# Mutating a nanobody against a stress-response A/B barrel protein

The target is a stress-response A/B barrel domain-containing protein from Bacteroidia.

Target sequence: MIKHIAMFKFKAFDSAEEKEKYHNRLQNAFDGLEEKIPEIKFLQIGFDQLHSDASFDFIVNVDIENMDALPLYANHPEHLKAVSIVKEMVAERKVIDYEF

Starting nanobody, numbered sequentially along the chain: QVQLVESGGGSVQAGGSLRLSCAASGNTFSDADMGWFRQAPGKEREGVAALTSNGDNTYYADSVKGRFTVSLDNAKNTVYLQMNSLKPEDTALYYCAATFNWFGDLEPDPYVKYYWGQGTQVTVSA

The predicted pose of the binder on its target:
């Protein structure tokens, strides 16, 4: 099993309303993605609650069956739709990948 | 389907300038990260410059920092590479690349799908 974790820091939002609308679009984009992409064995997203100087804003946590399945997930059209929404506000992205 | 067409290559003397263009066509291209790579004869392909789709982050190889500038014209679906103060060691075949995933730094991720142009030759004479 491969753990893939991506963390994102967003650009400043113009308003709390725009932030809320964007968060809802992200939730909708990732909701049920594991049913559309067979290689996903676990999927969870999260929005940061701490808001510290060290905090990022958004996390995607996914388990992929193995290394051979990783490109099938990464390049899947449904995954890329979600990526396009994240790209709208991303300022910084960090990732880690490991086998377990 | 994504198609990338490079132009603007040619021959110049050292110290000269060239501007490469990469016109992109396809479905939704405004969401793609774009970059430039180069390959000299007998060498491995290396990353030169990259730009995230939102235009906020640029990356440059150390060998070109301060001399090359990557930019994007979203209205024309075109990425540019302005190359100034050219040196003979800049001689290479220059490729445009795009991905709907993430460019990280200048090394292609082996798990990510990239679209490649055919390349445009840049030759810098002493």
């Amino acid at each position: 099993m491969i753990k893939h974790i991506a963390m994102f820091k967003f650009k400043a939002f113009d308003s709390a309303e725009e932030k809320e609308k964007y968060h809802n679009r992200l939730q909708n984009a990732f909701d049920g993605l594991e049913e559309k992409i067979p290689e996903i064995k676990f999927l969870q997203i999260g929005f940061d609650q701490l808001h510290s100087d060290a905090s990022f804003d958004f996390i995607v946590n996914v388990d992929i069956e193995n290394m051979d399945a990783l490109p099938l997930y990464a390049n899947h059209p449904e995954h890329l739709k979600a990526v396009s929404i994240v790209k709208e506000m991303v300022a910084e992205r960090k990732v880690i990948d490991y086998e377990f | 389907q994504v198609q990338l067409v490079e132009s603007g290559g040619g021959s110049v003397q050292a110290g000269g300038s060239l501007r490469l263009s990469c016109a992109a066509s396809g479905n939704t291209f405004s969401d793609a990260d774009m970059g430039w790579f180069r390959q000299a004869p007998g060498k491995e392909r290396e990353g030169v410059a990259a730009l995230t789709s939102n235009g906020d982050n640029t990356y440059y190889a150390d060998s070109v920092k301060g001399r090359f500038t990557v930019s994007l014209d979203n209205a024309k679906n075109t990425v540019y590479l302005q190359m100034n103060s050219l040196k003979p060691e800049d001689t290479a075949l220059y490729y445009c690349a795009a991905t709907f995933n993430w460019f990280g730094d200048l090394e292609p991720d082996p798990y990510v799908k990239y679209y490649w142009g055919q390349g445009t030759q840049v030759t810098v004479s002493a």

All structures and binding outcomes here are computed predictions, not measurements.

## CDR1 and CDR3 along the target's helices

Round 1. Does F100Y+K113Y leave the nanobody binding better or worse than the starting design? Binder Phe100 rests on target Leu80 and hydrogen-bonds through its backbone to target Lys87. Binder Lys113 lies against target Asn75 and bonds to it through the backbone.

Result: Worse, by prediction. The variant cannot be placed reliably, so its contacts are unknown and neither tyrosine can be singled out.

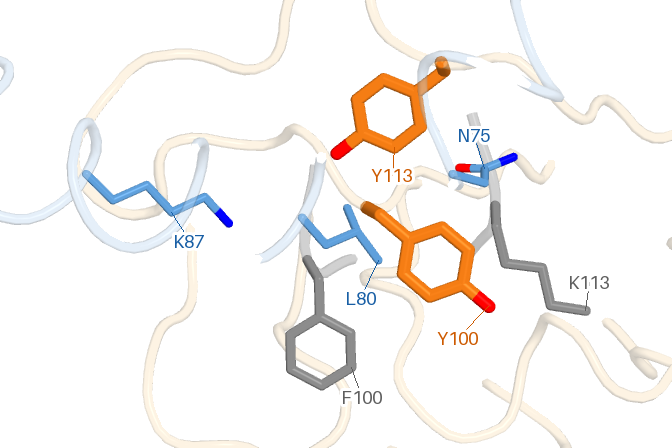
F100Y+K113Y, with old side chains in gray, new ones in orange and target Asn75, Leu80 and Lys87 in blue. In every panel, a dashed line is a polar contact in that particular model; some don't hold up in repeat predictions, and the text doesn't count them.

Round 2. How should A32Y+F100I rank against the starting design? Binder Ala32 only grazes target Lys87, while binder Phe100 sets its ring against target Leu80.

Result: Below it in predicted binding. No dependable pose emerges. Tyrosine may be too bulky at position 32, or branched isoleucine may replace a flat ring poorly.

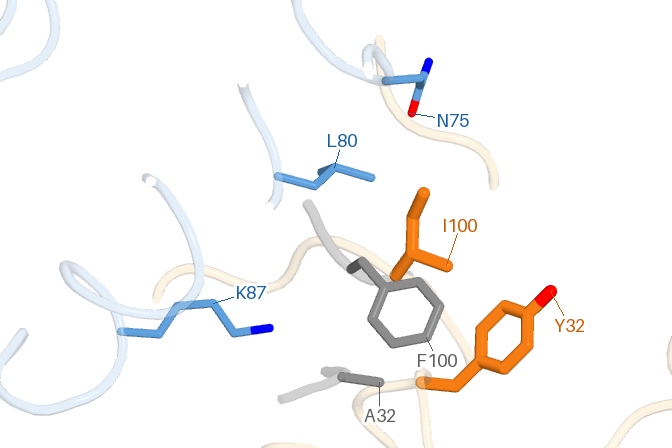
A32Y+F100I beside target Asn75, Leu80 and Lys87.

Round 3. Does D31Y+D33T enhance binding? Binder Asp31 touches target Ser84 and makes a backbone hydrogen bond to target Lys87, which also forms a salt bridge with binder Asp33.

Result: No, it greatly reduces predicted binding. The pose is uncertain. Neutral threonine cannot keep the salt bridge, a plausible cause, although the large tyrosine could contribute.

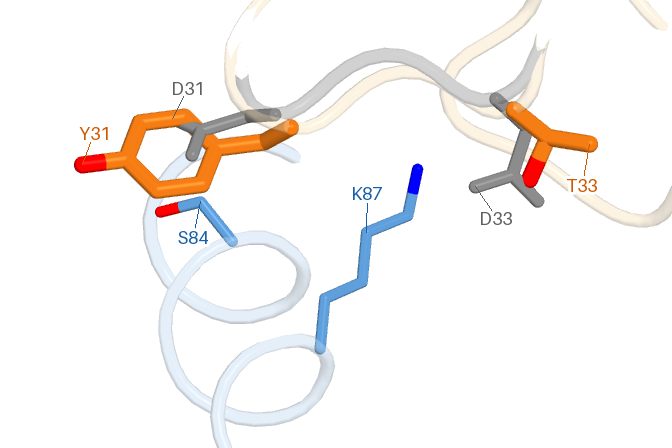
D31Y+D33T laid onto the earlier design's pose, with target Ser84 and Lys87.

Round 4. What consequence does T99R+V112N have for binding? Binder Thr99 and Val112 make only glancing contact, with target Lys87 and Asn75 respectively.

Result: Predicted binding becomes much weaker. There is no trustworthy pose to inspect. Arginine may bring a repelling positive charge near target Lys87, or either mutation may disturb the shape of CDR3.

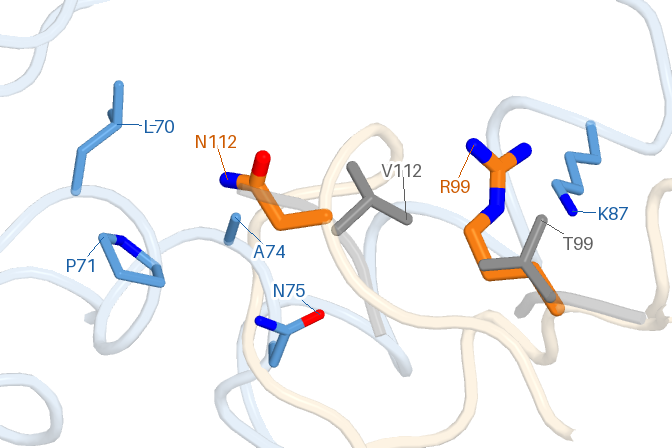
T99R+V112N laid onto the earlier design's pose, with target Leu70, Pro71, Ala74, Asn75 and Lys87.

Round 5. Is binding better or worse with N101L+K113Y? Binder Asn101 hydrogen-bonds to the backbone of target Ala74, touches target Leu80 and bonds to target Lys87 through its own backbone. Binder Lys113 contacts target Asn75.

Result: Far worse, as modelled. The placement is again unresolved. Leucine lacks the amide that bonds to target Ala74, which may matter, but K113Y was also in the losing pair of round 1.

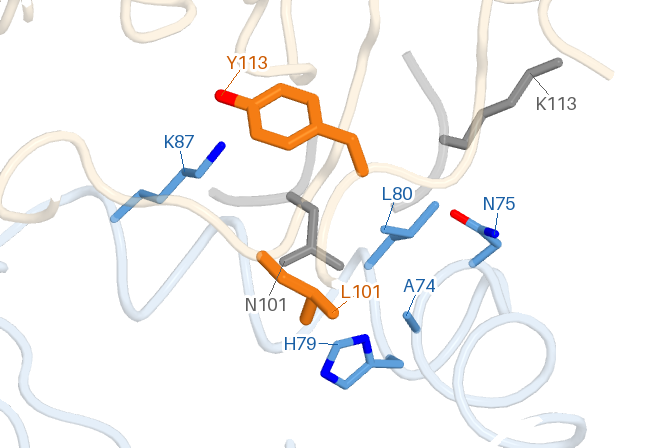
N101L+K113Y near target Ala74, Asn75, His79, Leu80 and Lys87.

Round 6. Where does Y111A+V112A rank against the starting design? Binder Tyr111 lies across target Met67, Leu70 and Pro71, and its backbone bonds to target Asn75, which binder Val112 just brushes.

Result: About level in predicted binding, so the starting design stays. Binder Ala111 keeps the backbone bond and the contact with target Leu70, and binder Ala112 still brushes target Asn75. Elsewhere, binder Asp31 loses its contacts. The tyrosine ring seems dispensable here, perhaps because a backbone bond needs no particular side chain.

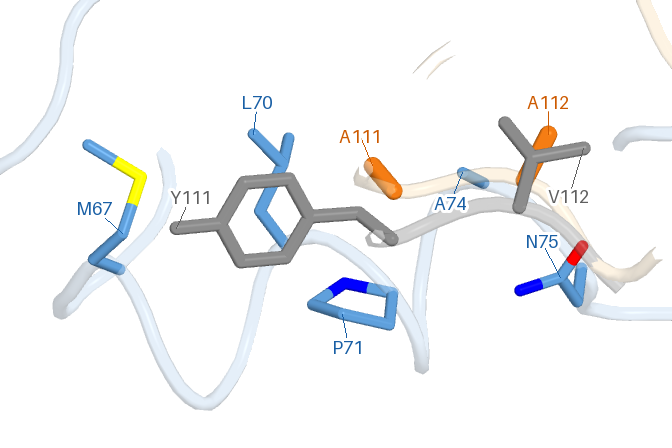
Y111A+V112A beside target Met67, Leu70, Pro71, Ala74 and Asn75.

## CDR1 and CDR2 near target Ser84 and Lys11

Round 7. Does D31L+N54L enhance binding? Binder Asp31 meets target Ser84 and Lys87, and binder Asn54 hydrogen-bonds to the backbone of target Lys87 and Val90.

Result: No, it reduces predicted binding. Binder Leu31 keeps its backbone bond to target Lys87 but leaves Ser84, and binder Leu54 finds no lasting contact. A hydrocarbon side chain cannot hydrogen-bond to the target's backbone, so N54L is a likely, though unisolated, cause.

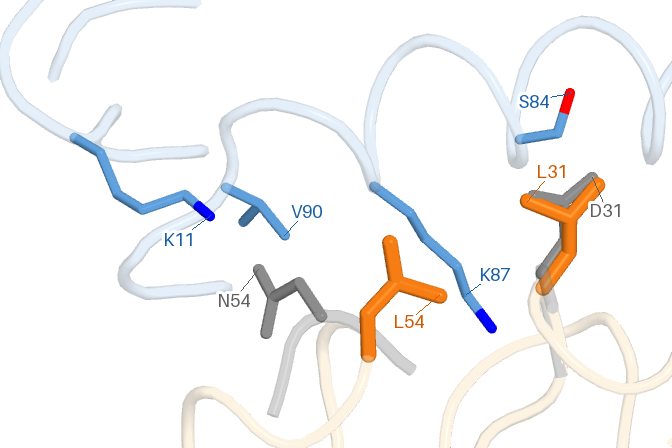
D31L+N54L with target Lys11, Ser84, Lys87 and Val90.

Round 8. What does D31T+D56L do to binding? Binder Asp31 contacts target Ser84 and Lys87, while binder Asp56 forms a salt bridge with target Lys11.

Result: Predicted binding becomes stronger, and this is now the best design so far. Binder Thr31 keeps only the backbone bond to target Lys87, binder Leu56 leans on target Lys11, and binder Phe100 leaves target Leu80. Leucine may suit the hydrocarbon stem of lysine, but the contacts do not show which mutation brings the gain.

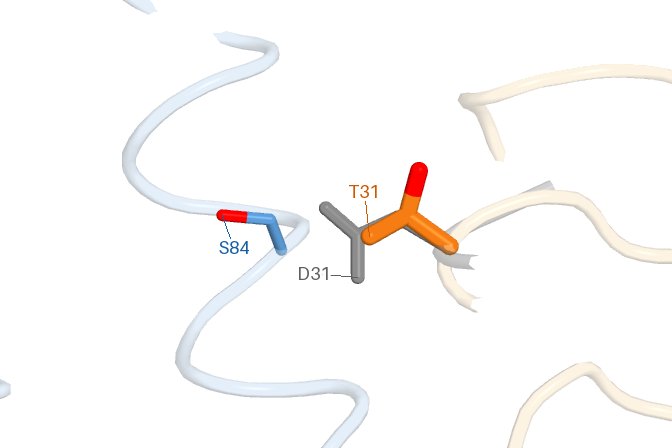
D31T next to target Ser84.

## Around the target's Ala91 and Arg93 strand

Round 9. Does W102Y+D109E leave binding better or worse than in the best design so far? Binder Trp102 nestles among target Phe8, Val83, Val86, Lys87, Val90 and Arg93. Binder Asp109 has no consistent target contact.

Result: Better, by prediction, and both mutations are carried forward. Binder Tyr102 keeps all those neighbors except Val90, and binder Glu109 forms a salt bridge with target Arg93. Binder Phe100 regains target Leu80, and binder Tyr111 adds target Ala74. Glutamate's extra carbon probably brings its charge within reach, while tyrosine still covers the largely hydrophobic patch. Their separate effects are unknown.

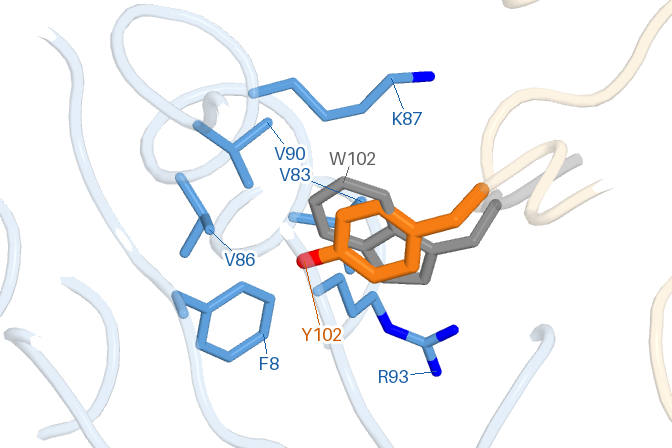
W102Y among target Phe8, Val83, Val86, Lys87, Val90 and Arg93.

Round 10. How should L56D+V112I rank against the best design so far? In that design, binder Leu56 touches target Lys11 and Ala91, and binder Val112 skims target Asn75.

Result: About level in predicted binding, so neither mutation is kept. Binder Asp56 restores the salt bridge to target Lys11, binder Ile112 lightly touches target Asn75 and Arg93, and binder Asn54 loses its bond to target Val90. Position 56 seems to accept either charge pairing or packing, a reason not to credit leucine alone in round 8.

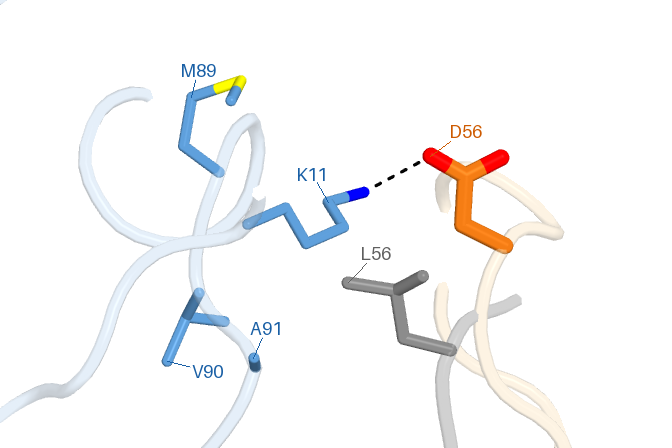
L56D near target Lys11, Met89, Val90 and Ala91.

## The loops surrounding target Lys87

Round 11. Does N57R+N101Q enhance binding? Binder Asn57 scarcely reaches target Ala91, while binder Asn101 hydrogen-bonds with target Ala74 and Lys87 and rests on target Leu80.

Result: No, it is predicted to reduce binding. Binder Arg57 bonds to the backbone of target Ala91. Binder Gln101 keeps the old contacts, packs against target Ala74 and adds a bond to target Asn75. However, the bridge from binder Glu109 to target Arg93 disappears, a loss that may outweigh the new hydrogen bonds.

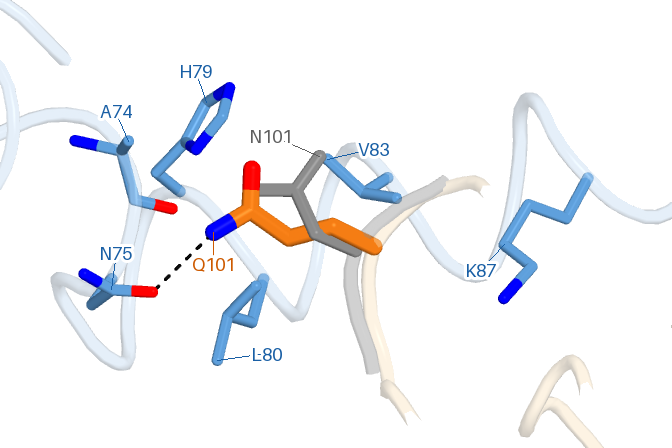
N101Q with target Ala74, Asn75, His79, Leu80, Val83 and Lys87.

Round 12. What consequence does D33K+Y111V have? Binder Asp33 pairs with the charge of target Lys87. Binder Tyr111 covers target Leu70, Pro71 and Ala74 and makes a backbone bond to target Asn75.

Result: Predicted binding becomes much weaker. No reliable pose is found. Since alanine was tolerated at position 111, the likelier cause is the charge reversal facing target Lys87, although branched valine may carry its own cost.

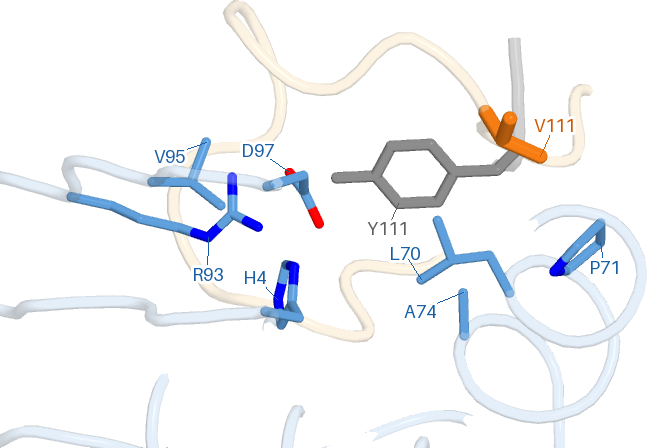
Y111V laid onto the earlier design's pose, with target residues including Leu70, Pro71, Ala74 and Arg93.

Round 13. Is binding better or worse with L56I+Y102H? Binder Leu56 touches target Lys11 and Ala91, and binder Tyr102 sits against target Phe8, Val83, Val86, Lys87 and Arg93.

Result: Far worse, as computed. Binder Ile56 retains only target Lys11. Binder His102 touches and hydrogen-bonds to target Arg93 but abandons the rest of the patch, and binder Asn54 loses its bond to target Lys87. Histidine is probably too small and polar for this surface, though it is not tested alone.

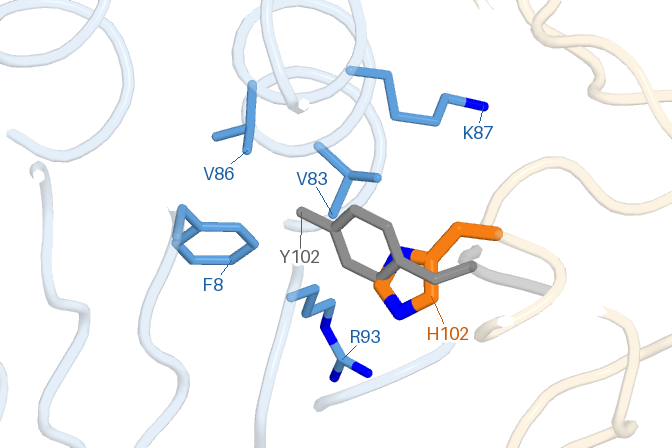
Y102H with target Phe8, Val83, Val86, Lys87 and Arg93.

Round 14. Where does N54S+K113L rank against the best design so far? Binder Asn54 bonds to the backbone of target Lys87 and Val90. Binder Lys113 rests on target Asn75 and makes a backbone bond to it.

Result: Far below it in predicted binding. Binder Leu113 preserves both interactions with target Asn75, whereas binder Ser54 merely grazes target Lys87. Serine may be too short to make asparagine's bonds. That agrees with round 7, although removing the charge at position 113 could also matter.

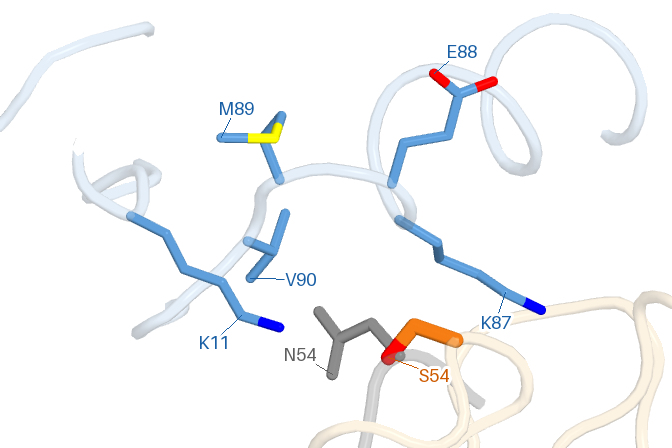
N54S near target Lys11, Lys87, Glu88, Met89 and Val90.

Round 15. Does A32W+Y102Q enhance binding? Binder Ala32 lightly touches target Lys87, and binder Tyr102 covers the patch around target Phe8, Val83 and Val86.

Result: No, it sharply reduces predicted binding. The pose is too uncertain to read. Losing the aromatic ring at position 102 may uncover the hydrophobic patch, and tryptophan may crowd position 32, as suspected for tyrosine in round 2.

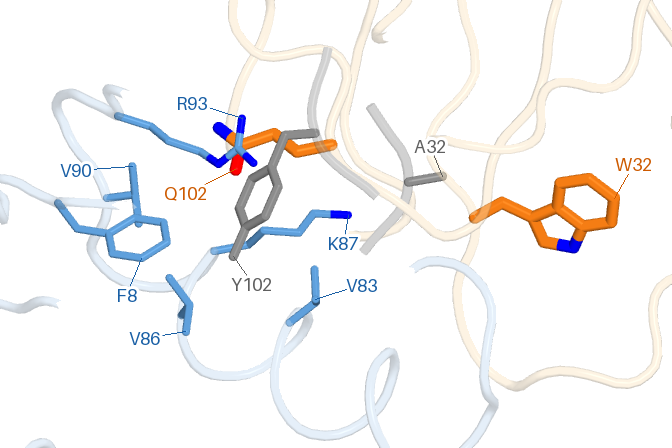
A32W+Y102Q with target Phe8, Val83, Val86, Lys87, Val90 and Arg93.

Round 16. What does T31D+F103M do to binding? In the best design so far, binder Thr31 touches target Ser84 and makes a backbone bond to target Lys87. Binder Phe103 has no persistent target contact.

Result: Predicted binding becomes stronger, and both mutations are kept. Binder Asp31 retains just the backbone bond, and binder Met103 has no persistent contact either, but the pose shifts. Binder Asp33 now also packs against target Lys87, and binder Asn57 bonds to target Lys11 and the backbone of Lys87. Binder Asn54 loses its bonds to the target's backbone, and binder Leu56 leaves target Lys11. The mutated residues' own contacts do not explain the gain, which may come from the repositioning.

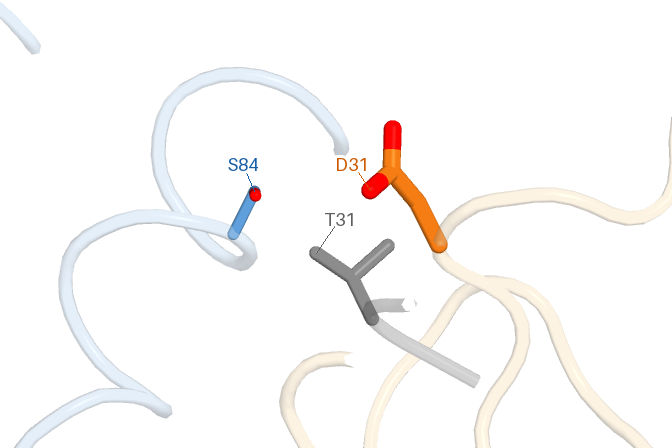
T31D next to target Ser84.

## The whole interface

The best design overall comes from round 16. It carries D56L+W102Y+F103M+D109E, with position 31 back to aspartate. Its predicted binding is far better than the starting design's, and its interface is modelled with moderate confidence.

Final sequence: QVQLVESGGGSVQAGGSLRLSCAASGNTFSDADMGWFRQAPGKEREGVAALTSNGLNTYYADSVKGRFTVSLDNAKNTVYLQMNSLKPEDTALYYCAATFNYMGDLEPEPYVKYYWGQGTQVTVSA

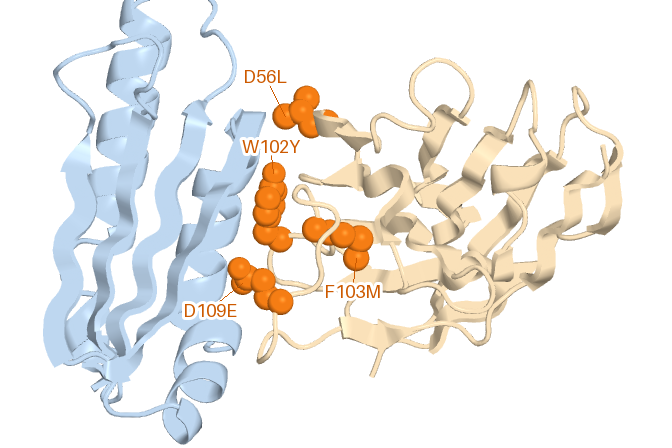
The final complex, with the target in pale blue, the binder in pale orange and side chains that differ from the start as orange spheres.

What does this target want from a binder? The predictions favor surrounding target Lys87, with an acidic side chain at binder position 33 and backbone hydrogen bonds from positions 31 and 101. They favor a large aromatic residue, tyrosine or tryptophan, at binder position 102, which in the final pose lies against target Lys87, Val90 and Arg93. Acidic partners also appear to suit target Arg93, which ends up bridged to binder Asp105 and Glu109.

The target's accessible backbone seems to call for polar side chains of the appropriate reach. Binder Asn101 bonds to target Ala74, and in the final pose binder Ser53, Asn57 and Tyr59 bond along target Lys87, Glu88 and Val90, a stretch earlier held by binder Asn54. Binder positions 111 and 113 hold target Asn75 through their backbones, and positions 31, 56, 111 and 112 each tolerate more than one side chain.

The predictions disfavor losing or reversing the charge at binder position 33, bulky rings at 32, histidine or glutamine at 102, and the replacements tried at 54, 99, 100, 101 and 113. Every round changes two residues, so each of these preferences remains an inference.